# Mutating a minibinder against a bacterial cytokinin riboside 5'-monophosphate phosphoribohydrolase

The starting design is a 76-residue minibinder that sets its second and fourth helices against a largely helical patch of bacterial cytokinin riboside 5'-monophosphate phosphoribohydrolase. Structures and binding changes here all come from computation, not measurement.

Target: MKLAVYCGSKPGKDPRYAQEAKALGQSMVEHHWDLVFGGGHSGLMGIVADAVLAHGGRAYGVIPEALVDREMAHQGLTELHTVKDMHERKMQMMNMADAFVALPGGPGTMEELFEVWTWHMLNYHQKPCFLLNLYGYYDAFITLLDNMISHEFAWPEVTRSLVVLDSVEELMQRLRRH

Starting binder: MKFDIKEMNLDTDEEIKEALKEGKEELKGYSITTYSLFLANVAKKSKNIDLVRKFVYEYEDEEQREVFEQFLRLLQ

The two are predicted to dock like this:
Amino acid sequence: MKLAVYCGSKPGKDPRYAQEAKALGQSMVEHHWDLVFGGGHSGLMGIVADAVLAHGGRAYGVIPEALVDREMAHQGLTELHTVKDMHERKMQMMNMADAFVALPGGPGTMEELFEVWTWHMLNYHQKPCFLLNLYGYYDAFITLLDNMISHEFAWPEVTRSLVVLDSVEELMQRLRRH
Amino acid sequence: MKFDIKEMNLDTDEEIKEALKEGKEELKGYSITTYSLFLANVAKKSKNIDLVRKFVYEYEDEEQREVFEQFLRLLQ
Repeated sequence: MKLAVYCGSKPGKDPRYAQEAKALGQSMVEHHWDLVFGGGHSGLMGIVADAVLAHGGRAYGVIPEALVDREMAHQGLTELHTVKDMHERKMQMMNMADAFVALPGGPGTMEELFEVWTWHMLNYHQKPCFLLNLYGYYDAFITLLDNMISHEFAWPEVTRSLVVLDSVEELMQRLRRH
Repeated sequence: MKFDIKEMNLDTDEEIKEALKEGKEELKGYSITTYSLFLANVAKKSKNIDLVRKFVYEYEDEEQREVFEQFLRLLQ
């Protein structure tokens, strides 16, 4: 089973985000979940990949041709898939993964999550989409989702399409049921 | 969202053409990748890639055609 992880290319200000990324990588290996990710080695992205590799797990990177030289491929990846552009990266990651999770990150993380989540809502896939709300990082986004529903721009079914969780342990329990 | 590709009838050429027209209208304003994935799914599920390709090359610009072809190759 493969889990796609979308997360920040920076570690964030709170060192607890890095601690949770390490815990995720270790727990993924313990539960036999392989990593699918963007292929870079910085920020939370690199921390998850390092933790998976350090525990003997498999990590699969998907990187656009234009970024190979700039981002330096992660050493020891199980596979590095070089793709033409960002469009192919998103499609290839969706094809490879059995589930998707967003960790704390910036606009790029949210853009990636929104697209795979939109594809779920359009029934292009039925793979679970998760948002990991570590230490309340996504509380403001959850409030926005509530507003979308209460102002009738979205339906309560949106919650079923995106599963919000508060911990790595909870995430791994939900993935175990697959 | 009411649009669901799994509920579309894709058994005849006329049904495929109707699905393509409906999808183009319903997905107006969505990303190039979201629309391209719709087109690729119709091609694969209908098993009539040539009909879908004809529609794409008639009605869509070069960038949309390129992403459609990428996704058609990559779709499982």

The binder's Leu37 and Phe71 pack on the target's Met91 and Trp119, while its N-terminal loop runs along target Leu122, Asn123 and Tyr124. Throughout, residues numbered up to 76 are the binder's, and those from 84 upward are the target's. Each step is compared with the baseline, the best design so far.

## Step 1: D4I+L74Q

Asp4 hydrogen-bonds to target Asn123. Leu74 packs on Glu88 and Met91, with a backbone hydrogen bond to Asn95. The predicted binding outcome is a large loss, and no reliable pose emerges. Removing a hydrogen-bonding group or putting an amide against methionine could each be responsible.

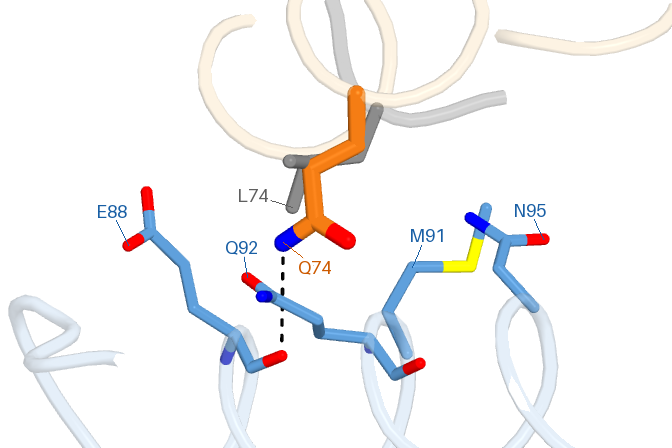
L74Q near Glu88, Met91, Gln92 and Asn95, with the old side chain gray, the new one orange and target residues blue. These views use one predicted model apiece and draw its polar contacts as dashes; the discussion ignores those that don't recur across predictions.

## Step 2: D4V+L37F+Q70M+R73H

Asp4 bonds to target Asn123, and Leu37 packs on Met91, Trp119 and Tyr124. Gln70 hydrogen-bonds to Asp85, and Arg73 forms a salt bridge with Glu88. The prediction is a loss of affinity. With no dependable placement and several polar contacts at risk, no single mutation can be blamed.

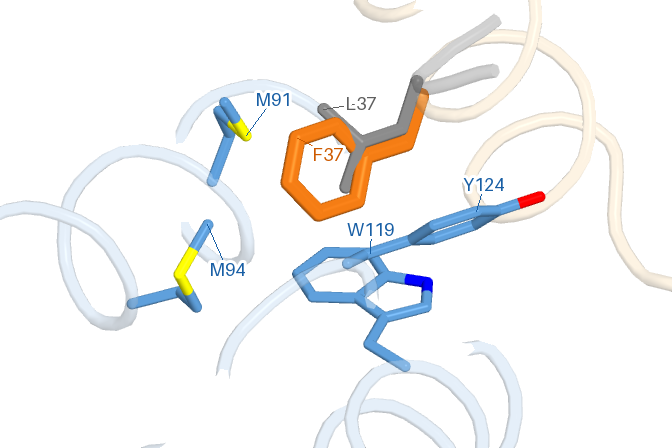
L37F among target Met91, Met94, Trp119 and Tyr124.

## Step 3: F55Y+L74M

Phe55, in helix 3, has no steady target contact, while Leu74 rests on target Glu88 and Met91. The pair boosts predicted affinity and becomes the baseline. Met74 keeps leucine's contacts and adds Gln92, whereas Tyr55 stays off the interface. Methionine's flexible reach is the likelier cause, though neither mutation is tested alone.

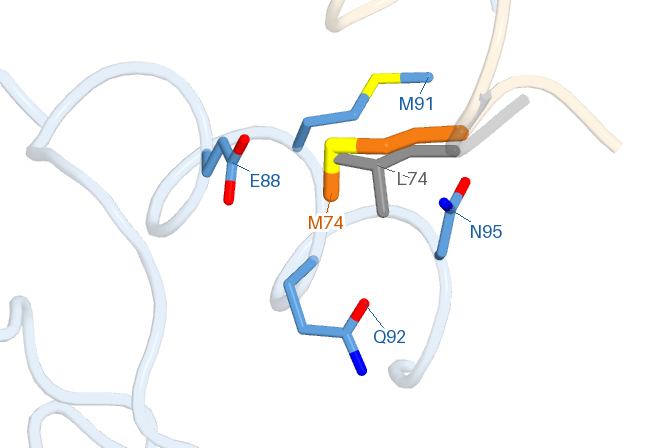
L74M beside target Glu88, Met91, Gln92 and Asn95.

## Step 4: K6R+V67L

Lys6 packs on target Asn123, and Val67 on His87. These mutations are expected to weaken the complex. Arg6 gains a hydrogen bond to Asn123 and Leu67 still meets His87, but Thr33 rearranges its contacts and Gln70 lets go of Asp85. The larger leucine may be disturbing its neighbors.

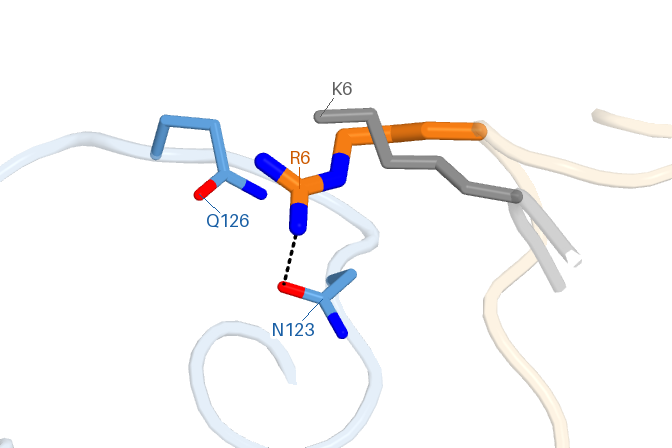
K6R with target Asn123 and Gln126.

## Step 5: L37Q+V67T+Q70L+R73Q

Leu37 sits among target Met91, Trp119 and Tyr124, and Val67 on His87. Gln70 contacts Asp85 and Glu88, while Arg73 now only grazes Glu88. Modelled binding deteriorates sharply, leaving no trustworthy pose. A polar glutamine in Leu37's greasy site is one suspect among four.

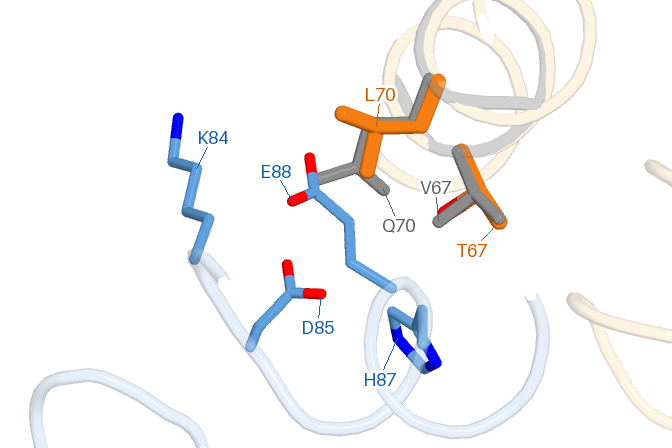
Q70L and V67T laid onto the earlier design's pose, near target Lys84, Asp85, His87 and Glu88.

## Step 6: T34V+L37W

Thr34 hydrogen-bonds to target Glu115 and Trp119, and through its backbone to Tyr124. Leu37 packs on Met91, Trp119 and Tyr124. Against the baseline, the computed result is a heavy loss, with the binder's position uncertain. Valine lacks threonine's hydroxyl, and tryptophan may overfill the space leucine occupies.

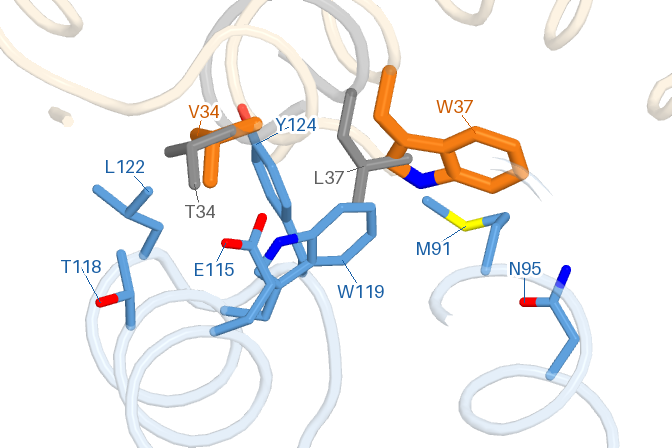
T34V and L37W around target Met91, Glu115, Trp119 and Tyr124.

## Step 7: T33D

Thr33 packs on target His87 and hydrogen-bonds to Glu115. The predicted outcome is a gain of affinity, so Asp33 is carried forward. It hydrogen-bonds to His87 and forms a salt bridge with Lys90. Those interactions apparently outweigh having the like-charged Glu115 close by.

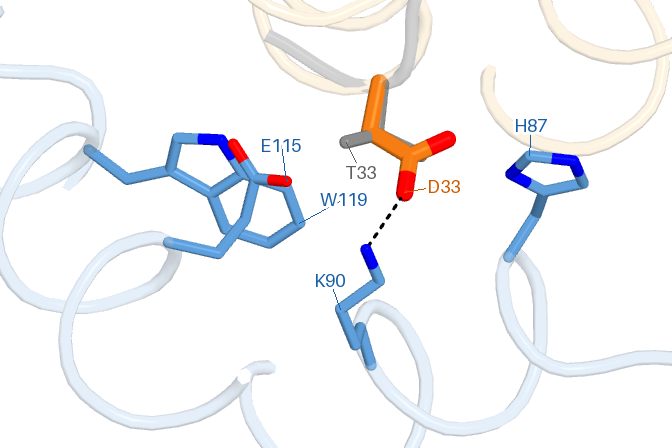
T33D with target His87, Lys90, Glu115 and Trp119.

## Step 8: F38D+V67A

Phe38 brushes target Tyr124, and Val67 packs on His87. The pair severely compromises predicted affinity, and no credible pose results. Both mutations remove hydrophobic surface, and a charge at 38 could also unsettle the binder's own fold.

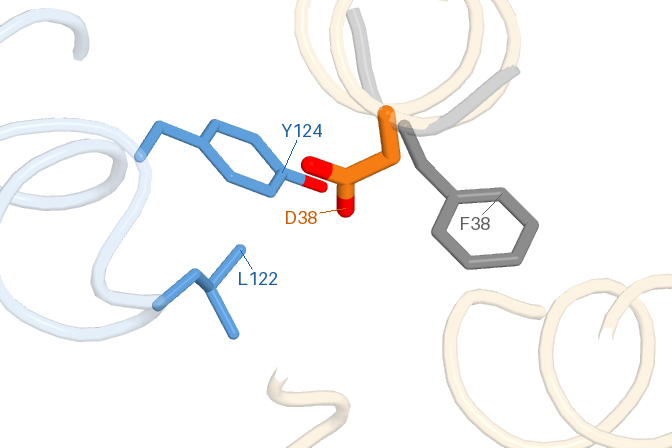
F38D laid onto the earlier design's pose, near target Leu122 and Tyr124.

## Step 9: Q70N

Gln70 hydrogen-bonds to target Asp85 and Glu88. Shortening it is expected to weaken the complex. Asn70 keeps Glu88 but misses Asp85, and neighboring Phe71 comes off Trp119. That lost aromatic packing may matter more than the missing hydrogen bond.

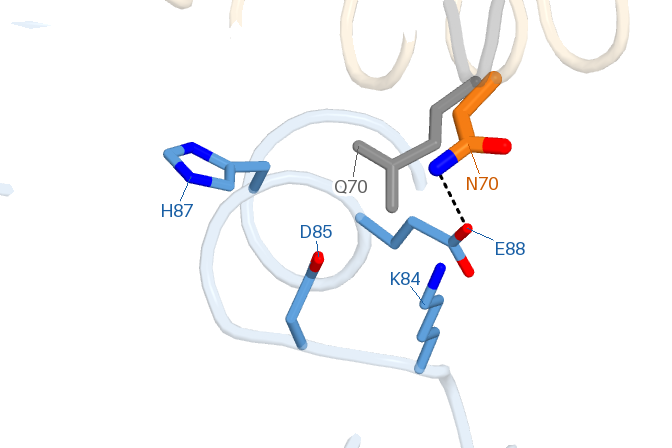
Q70N near target Lys84, Asp85, His87 and Glu88.

## Step 10: D4K+D33L

Asp4 bonds to target Asn123, and Asp33 to His87 and Lys90. Predicted binding falls steeply, without a convincing pose. Leucine can make neither of Asp33's polar interactions, although the charge reversal at 4 may contribute too.

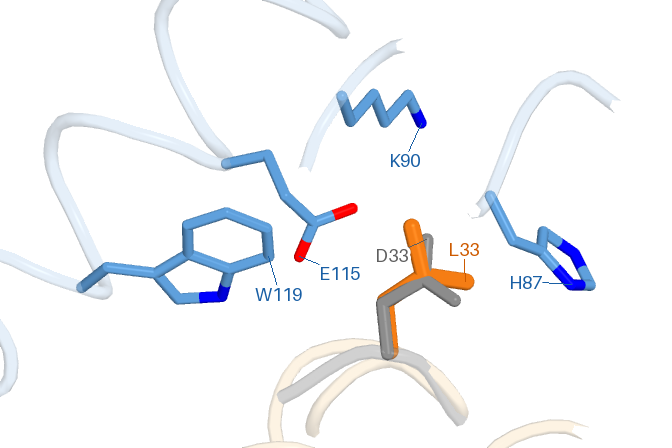
D33L amid target His87, Lys90, Glu115 and Trp119.

## Step 11: F3Y+I32T

Phe3 only skims target Leu122, and Ile32 only skims His87. The modelled outcome is a loss. Tyr3 stays marginal and Thr32 makes no steady contact. Elsewhere, Ile5 and Thr34 lose contacts with Tyr124, and Lys6 leaves Asn123, suggesting an indirect shift of the N-terminal loop.

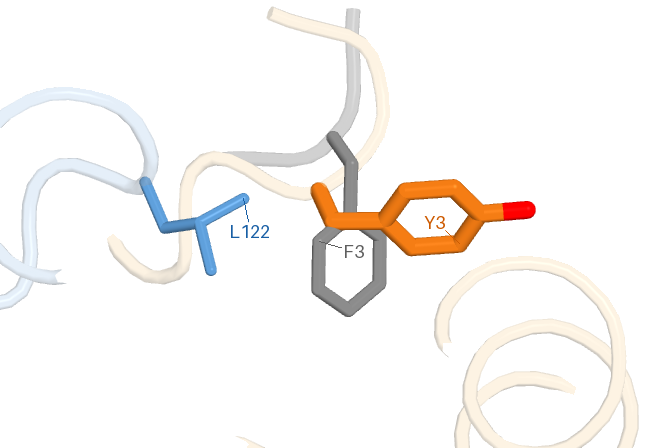
F3Y beside target Leu122.

## Step 12: Q70N+L75W

Gln70 bonds to target Asp85 and Glu88, and Leu75 packs on Met91. The prediction is a large loss of affinity. Asn70 merely packs on Glu88, and Trp75 gives up Met91 for a glancing touch on Asn95. Phe71 again loses Trp119, and Gln76 loses Asn95. The drop exceeds that of Q70N alone, so tryptophan probably fits poorly.

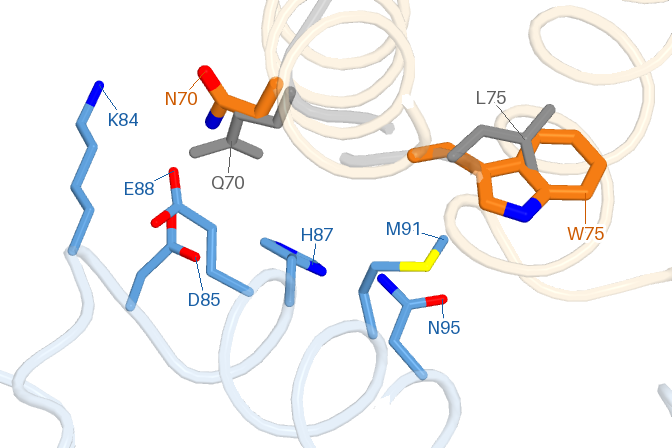
Q70N and L75W along target Asp85, Glu88, Met91 and Asn95.

## Step 13: D33Y

Asp33 engages target His87 and Lys90. This mutation greatly reduces predicted affinity, and the binder has no well-defined placement. Tyrosine removes the charge and adds a bulky ring. Taken with threonine and leucine, this suggests the site prefers something small and polar, ideally acidic.

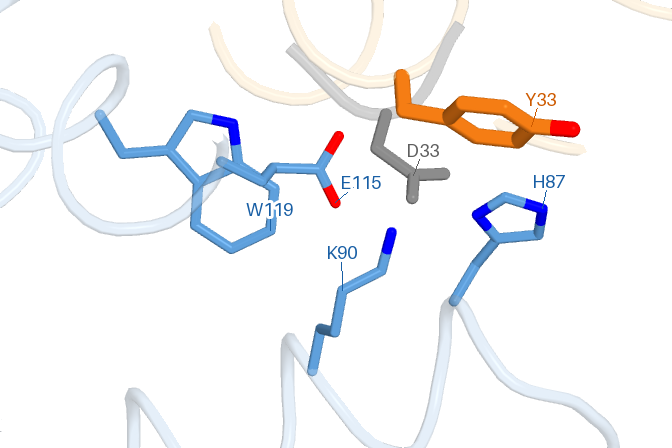
D33Y with target His87, Lys90, Glu115 and Trp119.

## Step 14: F3A+Q70S

Phe3 lightly touches target Leu122, while Gln70 bonds to Asp85 and Glu88. The pair is expected to strengthen the complex and becomes the baseline.

Ala3's backbone hydrogen-bonds to Tyr124, Ile5 gains a backbone bond with Leu122, and Phe38 packs on Tyr124. In exchange, Leu27 and Tyr30 leave Leu122, and Thr34 loses its Tyr124 bond. Ser70 holds only Glu88, so the Asp85 bond looks dispensable. Removing the ring may let the loop settle, but the credit cannot be divided.

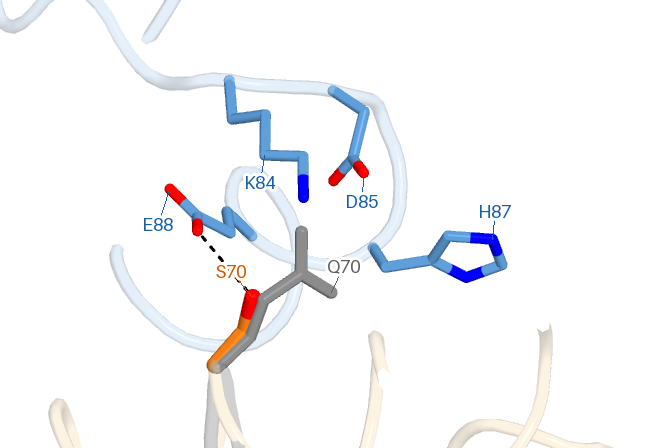
Q70S near target Lys84, Asp85, His87 and Glu88.

## Step 15: S36A

Ser36, in helix 2, has no steady target contact. Predicted binding persists essentially unchanged, and the baseline keeps serine. Ala36 makes no steady contact either, which fits a position outside the interface.

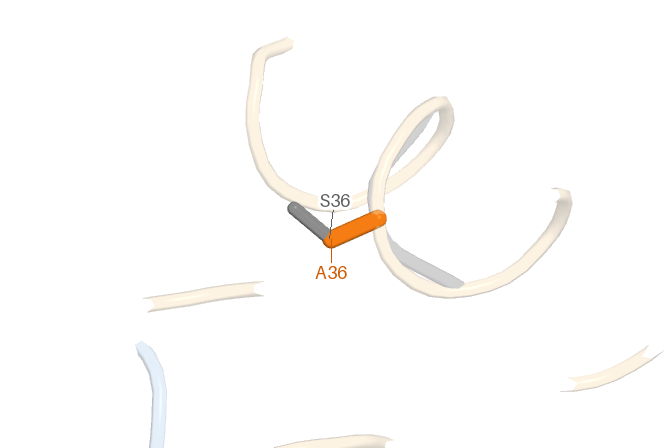
S36A, with no target residue close enough to be drawn.

## Step 16: I5V+M8L+S36A+E66K

Ile5 packs on target Asn123 and Tyr124 and has a backbone bond with Leu122. Met8 and Ser36 make no steady contact, and Glu66 grazes Lys84. The computed outcome is a gain, and all four mutations are kept.

Val5 only brushes Tyr124, the other three have no steady contact, and Lys6 leaves Asn123. However, Leu27 and Tyr30 return to Leu122. That packing may help, as may removing an acid from near Asp85, but the contacts don't clearly explain the gain.

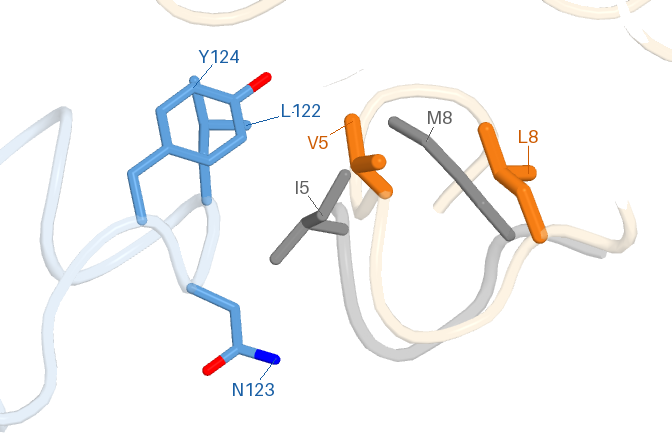
I5V and M8L with target Leu122, Asn123 and Tyr124.

## Step 17: N41Y+E63D+L75S+Q76M

Asn41 and Glu63 make slight contact with target Tyr124 and His87, respectively. Leu75 packs on Met91, and Gln76 on Asn95. The predicted result is a large loss of affinity. Ser75 hardly reaches Met91, and the other three make no steady contact. Val5 regains Tyr124, but that probably cannot offset the weaker C-terminal packing.

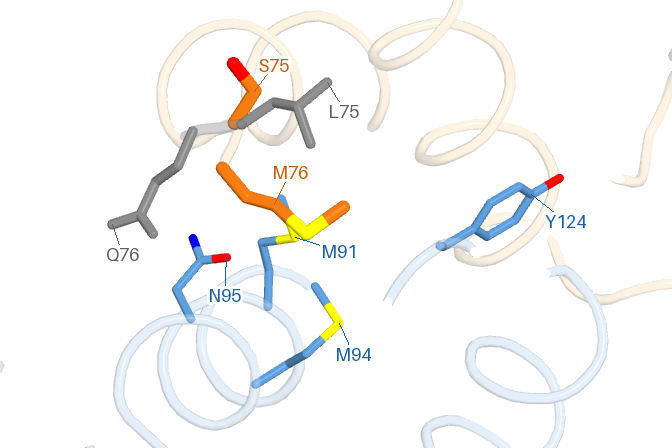
Q76M and L75S near target Met91, Met94, Asn95 and Tyr124.

## Step 18: M74H

Met74 packs on target Glu88, Met91 and Gln92, with a backbone bond to Asn95. The mutation badly compromises predicted affinity. His74 keeps only Met91 and the backbone bond, while Ser70's packing and Arg73's salt bridge with Glu88 disappear. A rigid, polar ring seems unable to follow this surface as leucine or methionine does.

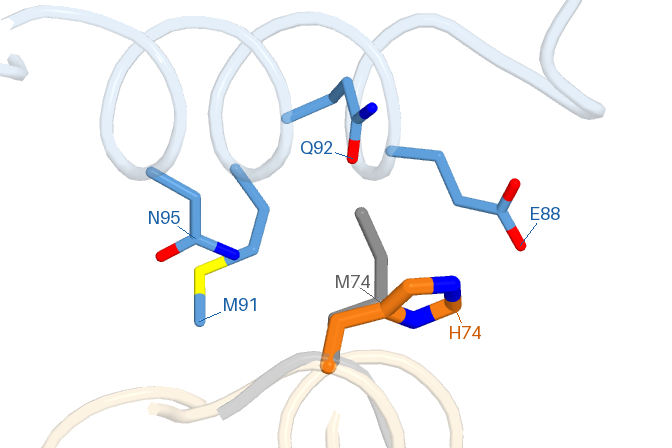
M74H beside target Glu88, Met91, Gln92 and Asn95.

## The resulting design

The best design overall comes from step 16 and carries F3A+I5V+M8L+T33D+S36A+F55Y+E66K+Q70S+L74M. Its predicted binding is far better than the starting design's, and its interface is modelled with confidence.

Final binder: MKADVKELNLDTDEEIKEALKEGKEELKGYSIDTYALFLANVAKKSKNIDLVRKYVYEYEDEEQRKVFESFLRMLQ

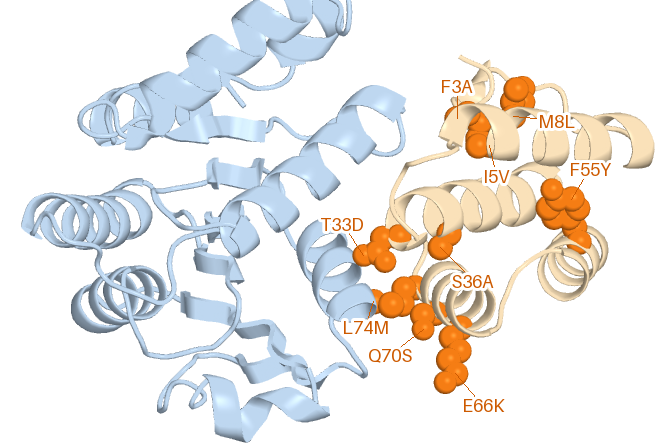
The whole final complex, with the target pale blue, the binder pale orange and side chains that differ from the start as orange spheres.

## What this target wants from a binder

The predictions favor a hydrophobic center, with binder Leu37 and Phe71 on target Met91 and Trp119, Leu75 on Met91, and Val67 on His87. At 74 they favor a flexible nonpolar chain such as methionine, spanning Glu88, Met91 and Gln92.

Around that center, they favor well-placed polar groups. The clearest case is Asp33 against target His87 and Lys90. The best design also has Thr34 bonding to Glu115 and Trp119, Ser70 and Arg73 engaging Glu88, and Asp4 bonding to Asn123. Alanine at 3 goes with a backbone bond to Tyr124, while Leu27 and Tyr30 cover Leu122.

Single mutations argue against tyrosine at 33, asparagine at 70 and histidine at 74. The predictions also disfavor replacing Asp4, Leu37, Val67 or Leu75, though those positions change only alongside others, so their individual importance is less certain.